The target was a bacterial DUF488 domain-containing protein: MTVRIVRLGSPRTEDEGTRIGTVRRPPRGVPKAEFASGNWYDVWYPNLAPSLETMKLGQAAASPEQWRAFEKQYKSEMSTPETSRTIELLATLSRQSNFSVGCYCEDEAHCHRSILRHLLEQAGADVHP

The starting antibody Fv, numbered sequentially along each chain: VH: EVQLVQSGAEVKKPGESLKISCKGSGYTYDTTFIGWVRQMPGKGLEWMGIILSDNGVARYSPSFQGQVTISADKSISTAYLQWSSLKASDTAMYYCAREDHDHYGFDFWGQGTLVTVSS VL: DIVMTQSPDSLAVSLGERATINCKSSQSLVNYYDGTNDLAWYQQKPGQPPKLLIYWAHYRFSGVPDRFSGSGSGTDFTLTISSLQAEDVAVYYCQQTVQVPDTFGQGTKVEIK

Computed backbone of the complex, before any changes:
Amino acid sequence: MTVRIVRLGSPRTEDEGTRIGTVRRPPRGVPKAEFASGNWYDVWYPNLAPSLETMKLGQAAASPEQWRAFEKQYKSEMSTPETSRTIELLATLSRQSNFSVGCYCEDEAHCHRSILRHLLEQAGADVHP
Amino acid sequence: EVQLVQSGAEVKKPGESLKISCKGSGYTYDTTFIGWVRQMPGKGLEWMGIILSDNGVARYSPSFQGQVTISADKSISTAYLQWSSLKASDTAMYYCAREDHDHYGFDFWGQGTLVTVSS
Amino acid sequence: DIVMTQSPDSLAVSLGERATINCKSSQSLVNYYDGTNDLAWYQQKPGQPPKLLIYWAHYRFSGVPDRFSGSGSGTDFTLTISSLQAEDVAVYYCQQTVQVPDTFGQGTKVEIK
């Protein structure tokens, strides 16, 4: 039983389970009825997405230093009672069931899902490699 | 620094084909939306369409559906706008612009490609 | 399609005075998912591409002087230049981004009186 970190819109793996979209908004121009069938997500959970201001830091980042500013701010947002408790819950569930979390960016290394992977690992999640 | 660099100005005759390009660069979130905007001489901005460069799915304004093709090659961070048969009325400035997944506005714009179609 | 109507079509303002541009939409621009008003303002100087000024109706884009402000909600929006400078001579456009296809207003030309 494991949690996968996925790019929303990518093909599903056989045992992926529920795909959780940790994004502020749905994919542009896709009807709601197609979110699941189009492999975007099954459940929308924006509470683990970066805030607007944090997103803009990541989008403007052109250097490793600027990217670290985004990481610091996202980690700060994921340290509130609501977000940190959700991460702990998901980490516990990952050891007993299959599911995934994701965001839109193609490159995980430059998307908040890379940081969310780390936070889940720190919380004791069984994270698929 | 985010940059969108478009291909150079084009002078064409009616009936010819054309493909213009928009290459993105800079260290950012991997944004996947590129839009195309037409500005006819002395006129305002017209939204033509947008492409999710990741899966190549384009959405068009009804006015441009079937008139142009929007495509992308994500391996080289490049979007394209293409005509199979140009008309004189296609004479305009064409901009590409990057769209953020969250605010949906165009935060960075290319320099524009002037397309002139005349006999 | 959502129709965007700007007023006035042109505006002459003395240096240092306030310029006000209105934008009305045929439908609400409130995003269902997060409650933001998906309206953007652009400045286009002669011979240049447009530049983003305001997103989400009232958030200033990076590097935009604080004399530019956006306000409004739902269907009625305003761009305000609190103290017009010579470099603010341009055409200003609003754009709705709540619904595909996006649509622009027709533009408002701002000149020095």

All structures and binding changes described here were predicted computationally, not observed experimentally.

The first variant, heavy Asp30→Glu/Asp100→Thr, left predicted binding essentially unchanged. Heavy Glu30 kept a negative charge beside target Glu106, while heavy Thr100 gave up the aspartate's hydrogen bond to target Gln59. The pose shifted, bringing heavy Thr28 and Thr31 against target Glu106, perhaps in compensation. The starting design remained the incumbent.

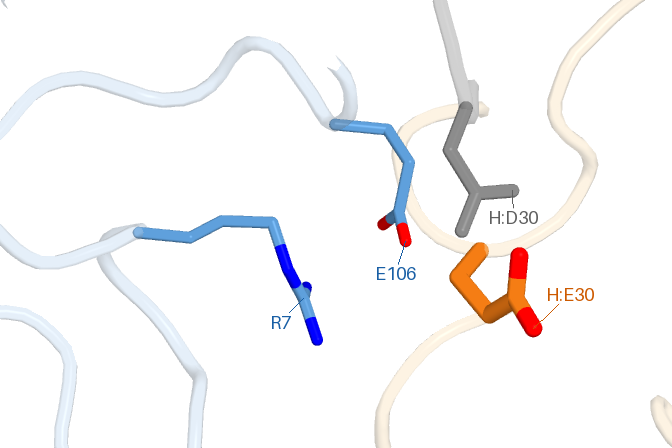
Heavy Asp30→Glu near target Arg7 and Glu106, with the old binder overlaid on the new pose (old side chain gray, new orange, target blue). These views use one predicted model apiece and draw its polar contacts as dashes; only those that persist from model to model count as bonds in the text.

With light Asn31→Asp/Asp102→Gln, predicted affinity fell. Light Asn31 had only grazed target Arg25, whereas light Asp102 had formed a salt bridge with target Arg28. Neutralizing that acid seemed the likelier cause, but the variant gave no reliable pose to inspect.

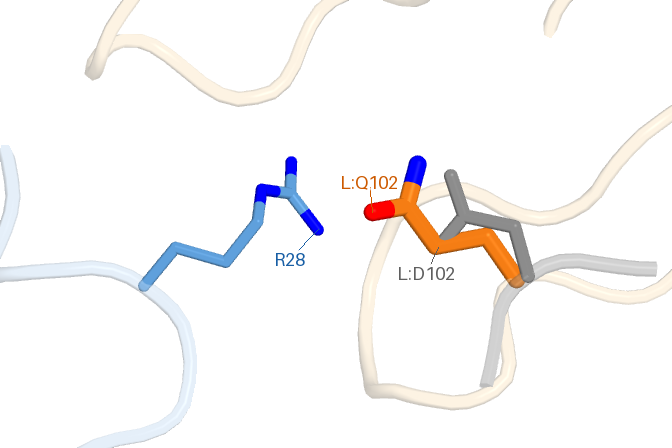
Light Asp102→Gln beside target Arg28.

Heavy Tyr27→Ile/His103→Gln made no appreciable difference to predicted binding. Neither side chain at heavy 27 engaged the target steadily. Heavy Gln103 hydrogen-bonded to target Arg25, which the histidine had merely brushed, and lay against target Arg28, yet these added contacts brought no net gain.

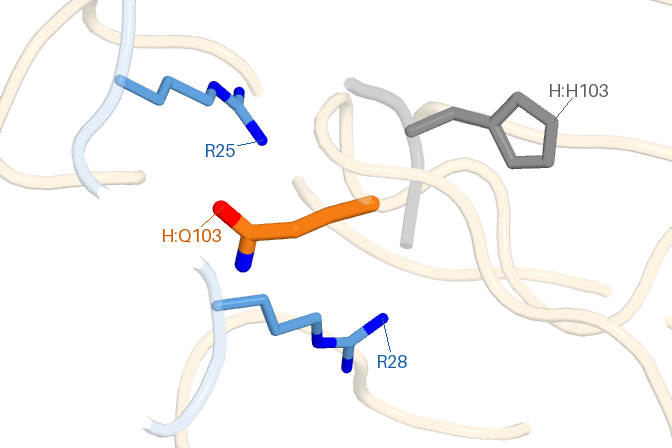
Heavy His103→Gln with target Arg25 and Arg28, the old binder overlaid on the new pose.

Predicted affinity held roughly level with heavy Tyr29→Met/Asp102→Gln. The tyrosine had covered a broad patch including target Met55, Gly58, Gln59 and Trp67; methionine covered a smaller one at Gly58, Trp67 and Phe70. Heavy Gln102 left target Met55 but kept its backbone hydrogen bond to target Arg25. Neither original side chain appeared indispensable.

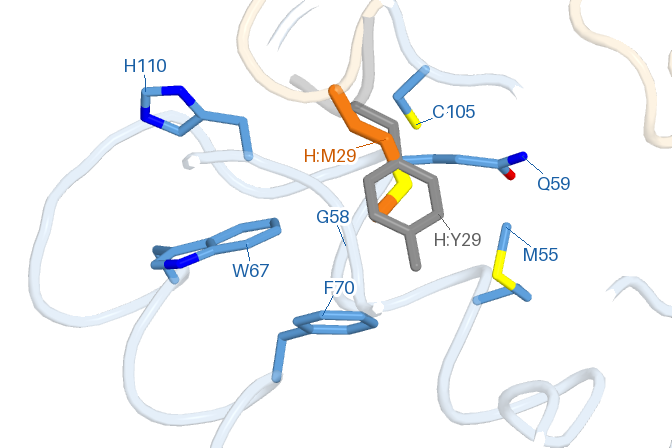
Heavy Tyr29→Met among target Met55, Gly58, Gln59, Trp67 and Phe70.

Light His58→Asp/Val100→Ile improved predicted binding and became the incumbent. Light 58 had no stable contact before or after, and light Ile100 retained the valine's contact with target Arg28 but not Gly29, so local contacts explained little. The pose moved, however: target Arg7 exchanged its salt bridge with heavy Asp54 for one with heavy Asp30, and heavy Thr28 met target Glu106. This repositioning may have helped, though neither swap could be credited alone.

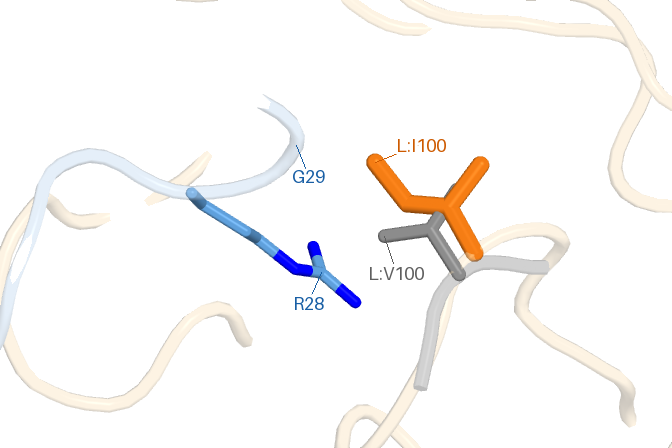
Light Val100→Ile beside target Arg28 and Gly29.

After light Asp34→Phe/Ile100→Thr, predicted affinity was far lower. In the incumbent, light Asp34 paired with both Arg24 and Arg25 of the target, and light Ile100 rested on target Arg28. Phenylalanine offered those arginines no countercharge, and threonine offered less nonpolar surface. No credible pose emerged, so either explanation remained an inference.

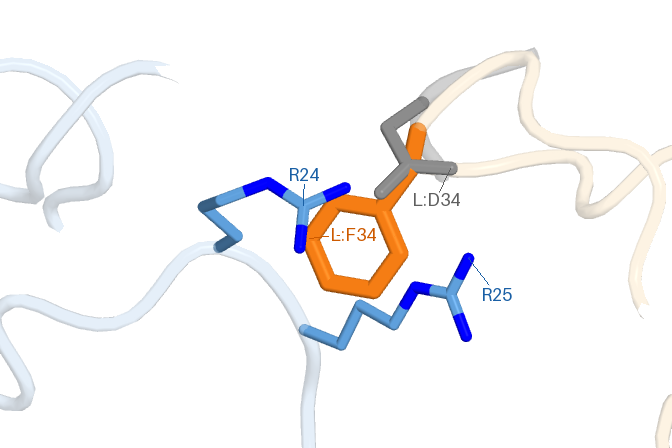
Light Asp34→Phe with target Arg24 and Arg25, the variant overlaid on the earlier pose.

Heavy Asp100→Ile/light Tyr33→Phe reduced predicted binding. Light Phe33 preserved the ring's packing against target Pro26 and Trp44. Heavy Ile100 touched target Gln59 but could not replace the aspartate's hydrogen bond. As the pose shifted, heavy Asp102 also lost its bond to that glutamine, and heavy Asp30 its bridge to target Arg7. These polar losses plausibly outweighed the gains, which included a restored bridge from heavy Asp54.

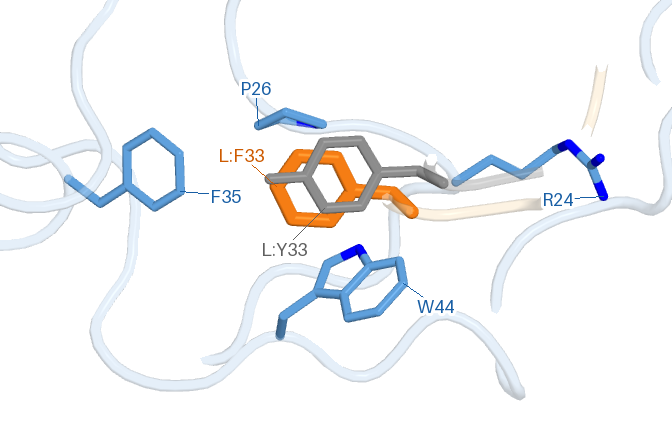
Light Tyr33→Phe near target Arg24, Pro26, Phe35 and Trp44.

For heavy Leu52→Met/light Asp34→Leu, predicted affinity fell steeply. Heavy Leu52 had leaned on target Trp40, and without a dependable pose, methionine's fit there was unknown. At light 34, leucine roughly matched aspartate's shape but lacked its charge, again suggesting that target Arg24 and Arg25 needed an acidic partner.

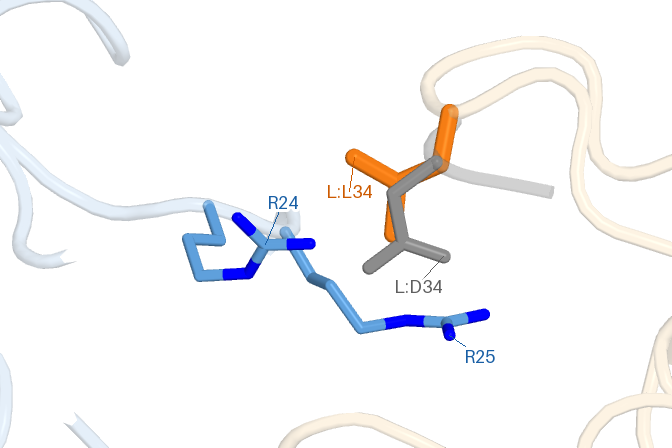
Light Asp34→Leu beside target Arg24 and Arg25.

Heavy His101→Asn/light Thr36→Ala gave higher predicted affinity, and both swaps were carried forward. Heavy Asn101 touched target Tyr104 more lightly than histidine had. Light Ala36 settled against target Leu52, whereas threonine had only skimmed it and the nearby arginines, and heavy Phe33 regained contact with target Arg28. A small nonpolar group may have suited the leucine better, although the swaps were not tested separately.

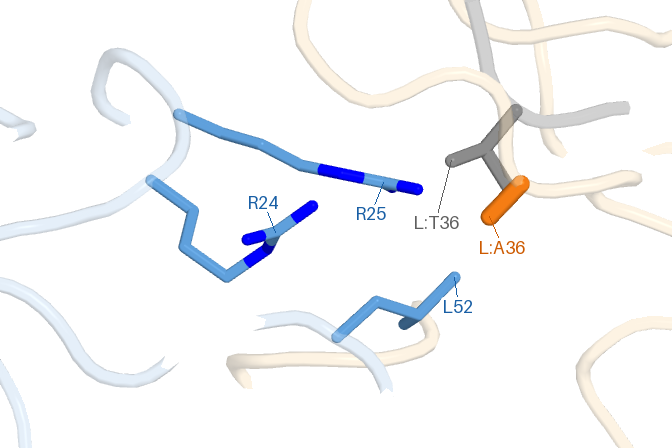
Light Thr36→Ala near target Arg24, Arg25 and Leu52.

With heavy Arg59→Leu/light Asp34→His, predicted binding was greatly reduced. Leucine could not donate the arginine's hydrogen bond to the backbone of target Gly29, and a mostly neutral histidine was a poor substitute for the acid facing target Arg24 and Arg25. As with the other replacements of light Asp34, the complex could not be placed reliably.

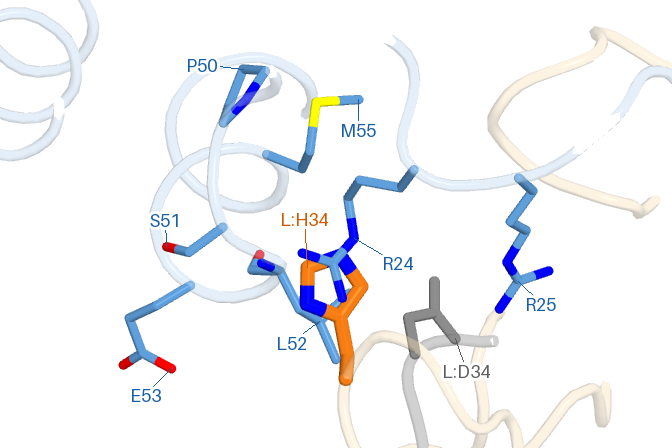
Light Asp34→His near target Arg24, Arg25 and Leu52, the variant overlaid on the earlier pose.

Heavy Arg59→Val/light Asp38→Tyr had much lower predicted affinity. It removed both the hydrogen-bond donor to target Gly29 and an acid that had paired with target Arg25. Either loss, or the tyrosine's bulk, could have been responsible; there was no trustworthy pose to distinguish them.

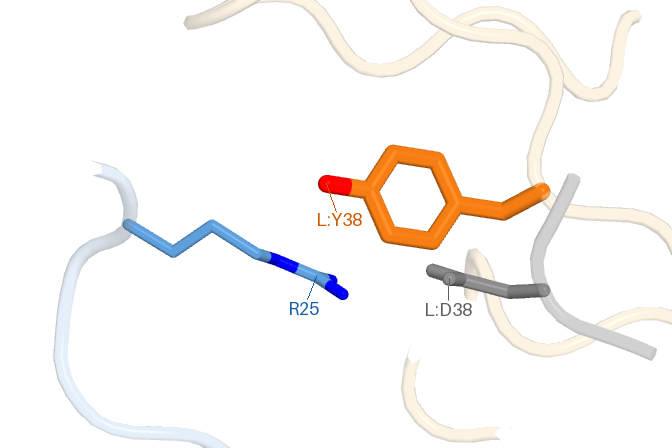
Light Asp38→Tyr beside target Arg25.

When heavy Leu52→Phe/Glu99→Asp was tried, predicted affinity fell. Heavy Phe52 still met target Trp40, and the shorter acid still bridged to target Arg28. Nearby, light Ile100 lost that arginine and heavy Asp102 lost its hydrogen bond to target Gln59, but new bonds formed to the target backbone. The contacts gave no clear explanation.

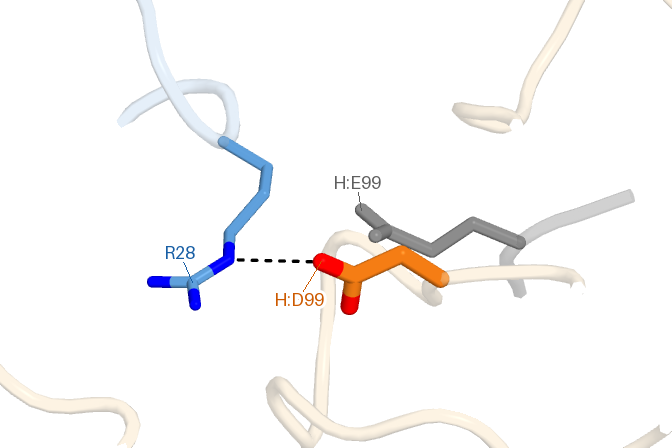
Heavy Glu99→Asp beside target Arg28.

Heavy Val57→Ile/light Tyr59→Asp lowered predicted affinity. Heavy Ile57 just reached target Glu34, where valine had made no lasting contact. Light Asp59 kept the tyrosine's contact with target Lys56 and added a salt bridge, and light Asp58 also paired with that lysine. Possibly these bridges did not repay the loss of the ring and the cost of desolvating adjacent acids.

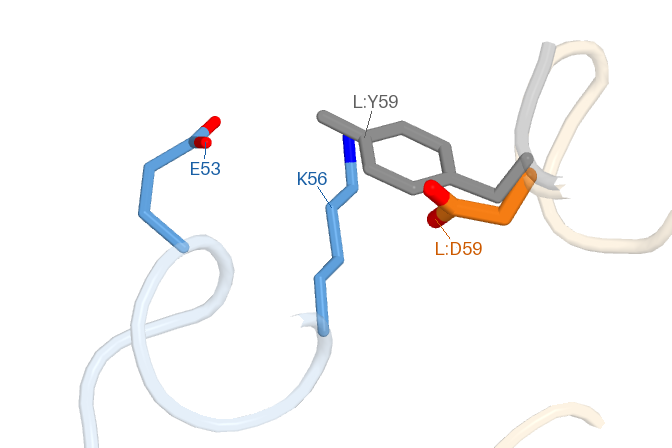
Light Tyr59→Asp near target Glu53 and Lys56.

With heavy Asp102→Glu/light Tyr59→Phe, predicted affinity rose, making this variant the incumbent. The longer acid stayed against target Met55 and traded a hydrogen bond to target Gln59 for a salt bridge with target Arg24. Light Phe59 spread beyond the tyrosine's contact with target Lys56 onto Gln59 and Ala60 of the same helix. Light Tyr55 now bonded to target Gln59, and light Asp58 bridged to target Lys56. Both reach and ring packing may have contributed.

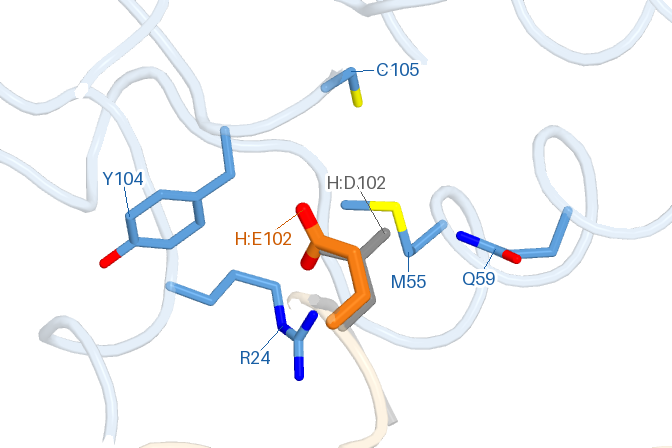
Heavy Asp102→Glu among target Arg24, Met55 and Gln59.

Heavy Glu102→Ile/light Asp102→Glu left predicted binding reduced. Light Glu102 maintained the bridge to target Arg28, but heavy Ile102 forfeited the one to target Arg24 and sat only loosely near target Met55. Heavy Arg59 also let go of target Gly29. The lost polar contacts were a plausible cause.

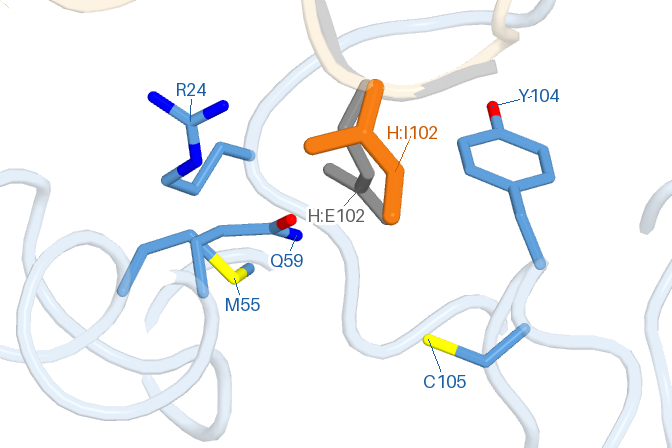
Heavy Glu102→Ile among target Arg24, Met55 and Gln59.

The best design combined heavy His101→Asn/Asp102→Glu with light Thr36→Ala/His58→Asp/Tyr59→Phe/Val100→Ile, and its predicted affinity was far higher than at the start.

Its sequence: VH: EVQLVQSGAEVKKPGESLKISCKGSGYTYDTTFIGWVRQMPGKGLEWMGIILSDNGVARYSPSFQGQVTISADKSISTAYLQWSSLKASDTAMYYCAREDNEHYGFDFWGQGTLVTVSS VL: DIVMTQSPDSLAVSLGERATINCKSSQSLVNYYDGANDLAWYQQKPGQPPKLLIYWADFRFSGVPDRFSGSGSGTDFTLTISSLQAEDVAVYYCQQTVQIPDTFGQGTKVEIK

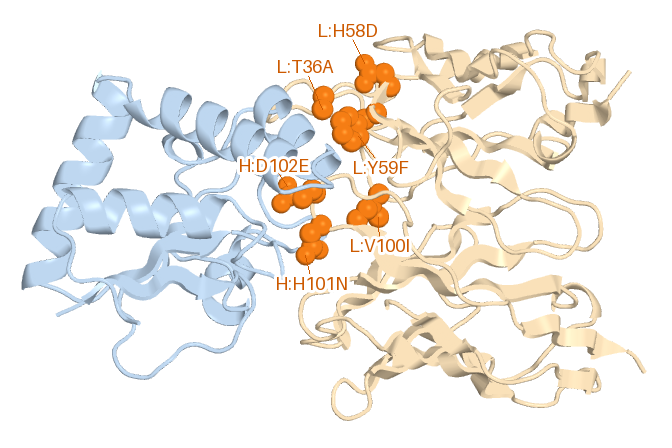
The final complex, with the target pale blue, the binder pale orange and side chains differing from the start as orange spheres.

Above all, the predictions favored acids facing the target's arginine-rich loop: light Asp34 at Arg24 and Arg25, light Asp38 at Arg25, heavy Glu102 at Arg24, and heavy Glu99 and light Asp102 at Arg28. Further out, heavy Asp30 paired with target Arg7, light Asp58 with target Lys56, and heavy Arg59 with the backbone of target Gly29.

Around these polar contacts, they favored aromatic rings at light 33, against target Pro26 and Trp44, and at light 56 and 59, along the helix bearing target Lys56. Aliphatic side chains completed the fit, with light Ala36 on target Leu52, light Ile100 on target Arg28 and heavy Leu52 on target Trp40. Although paired swaps left individual effects uncertain, the predictions argued most strongly against removing the acids at light 34 and 38 or the arginine at heavy 59. They also argued against trading the ring at light 59 for an acid merely to gain a salt bridge.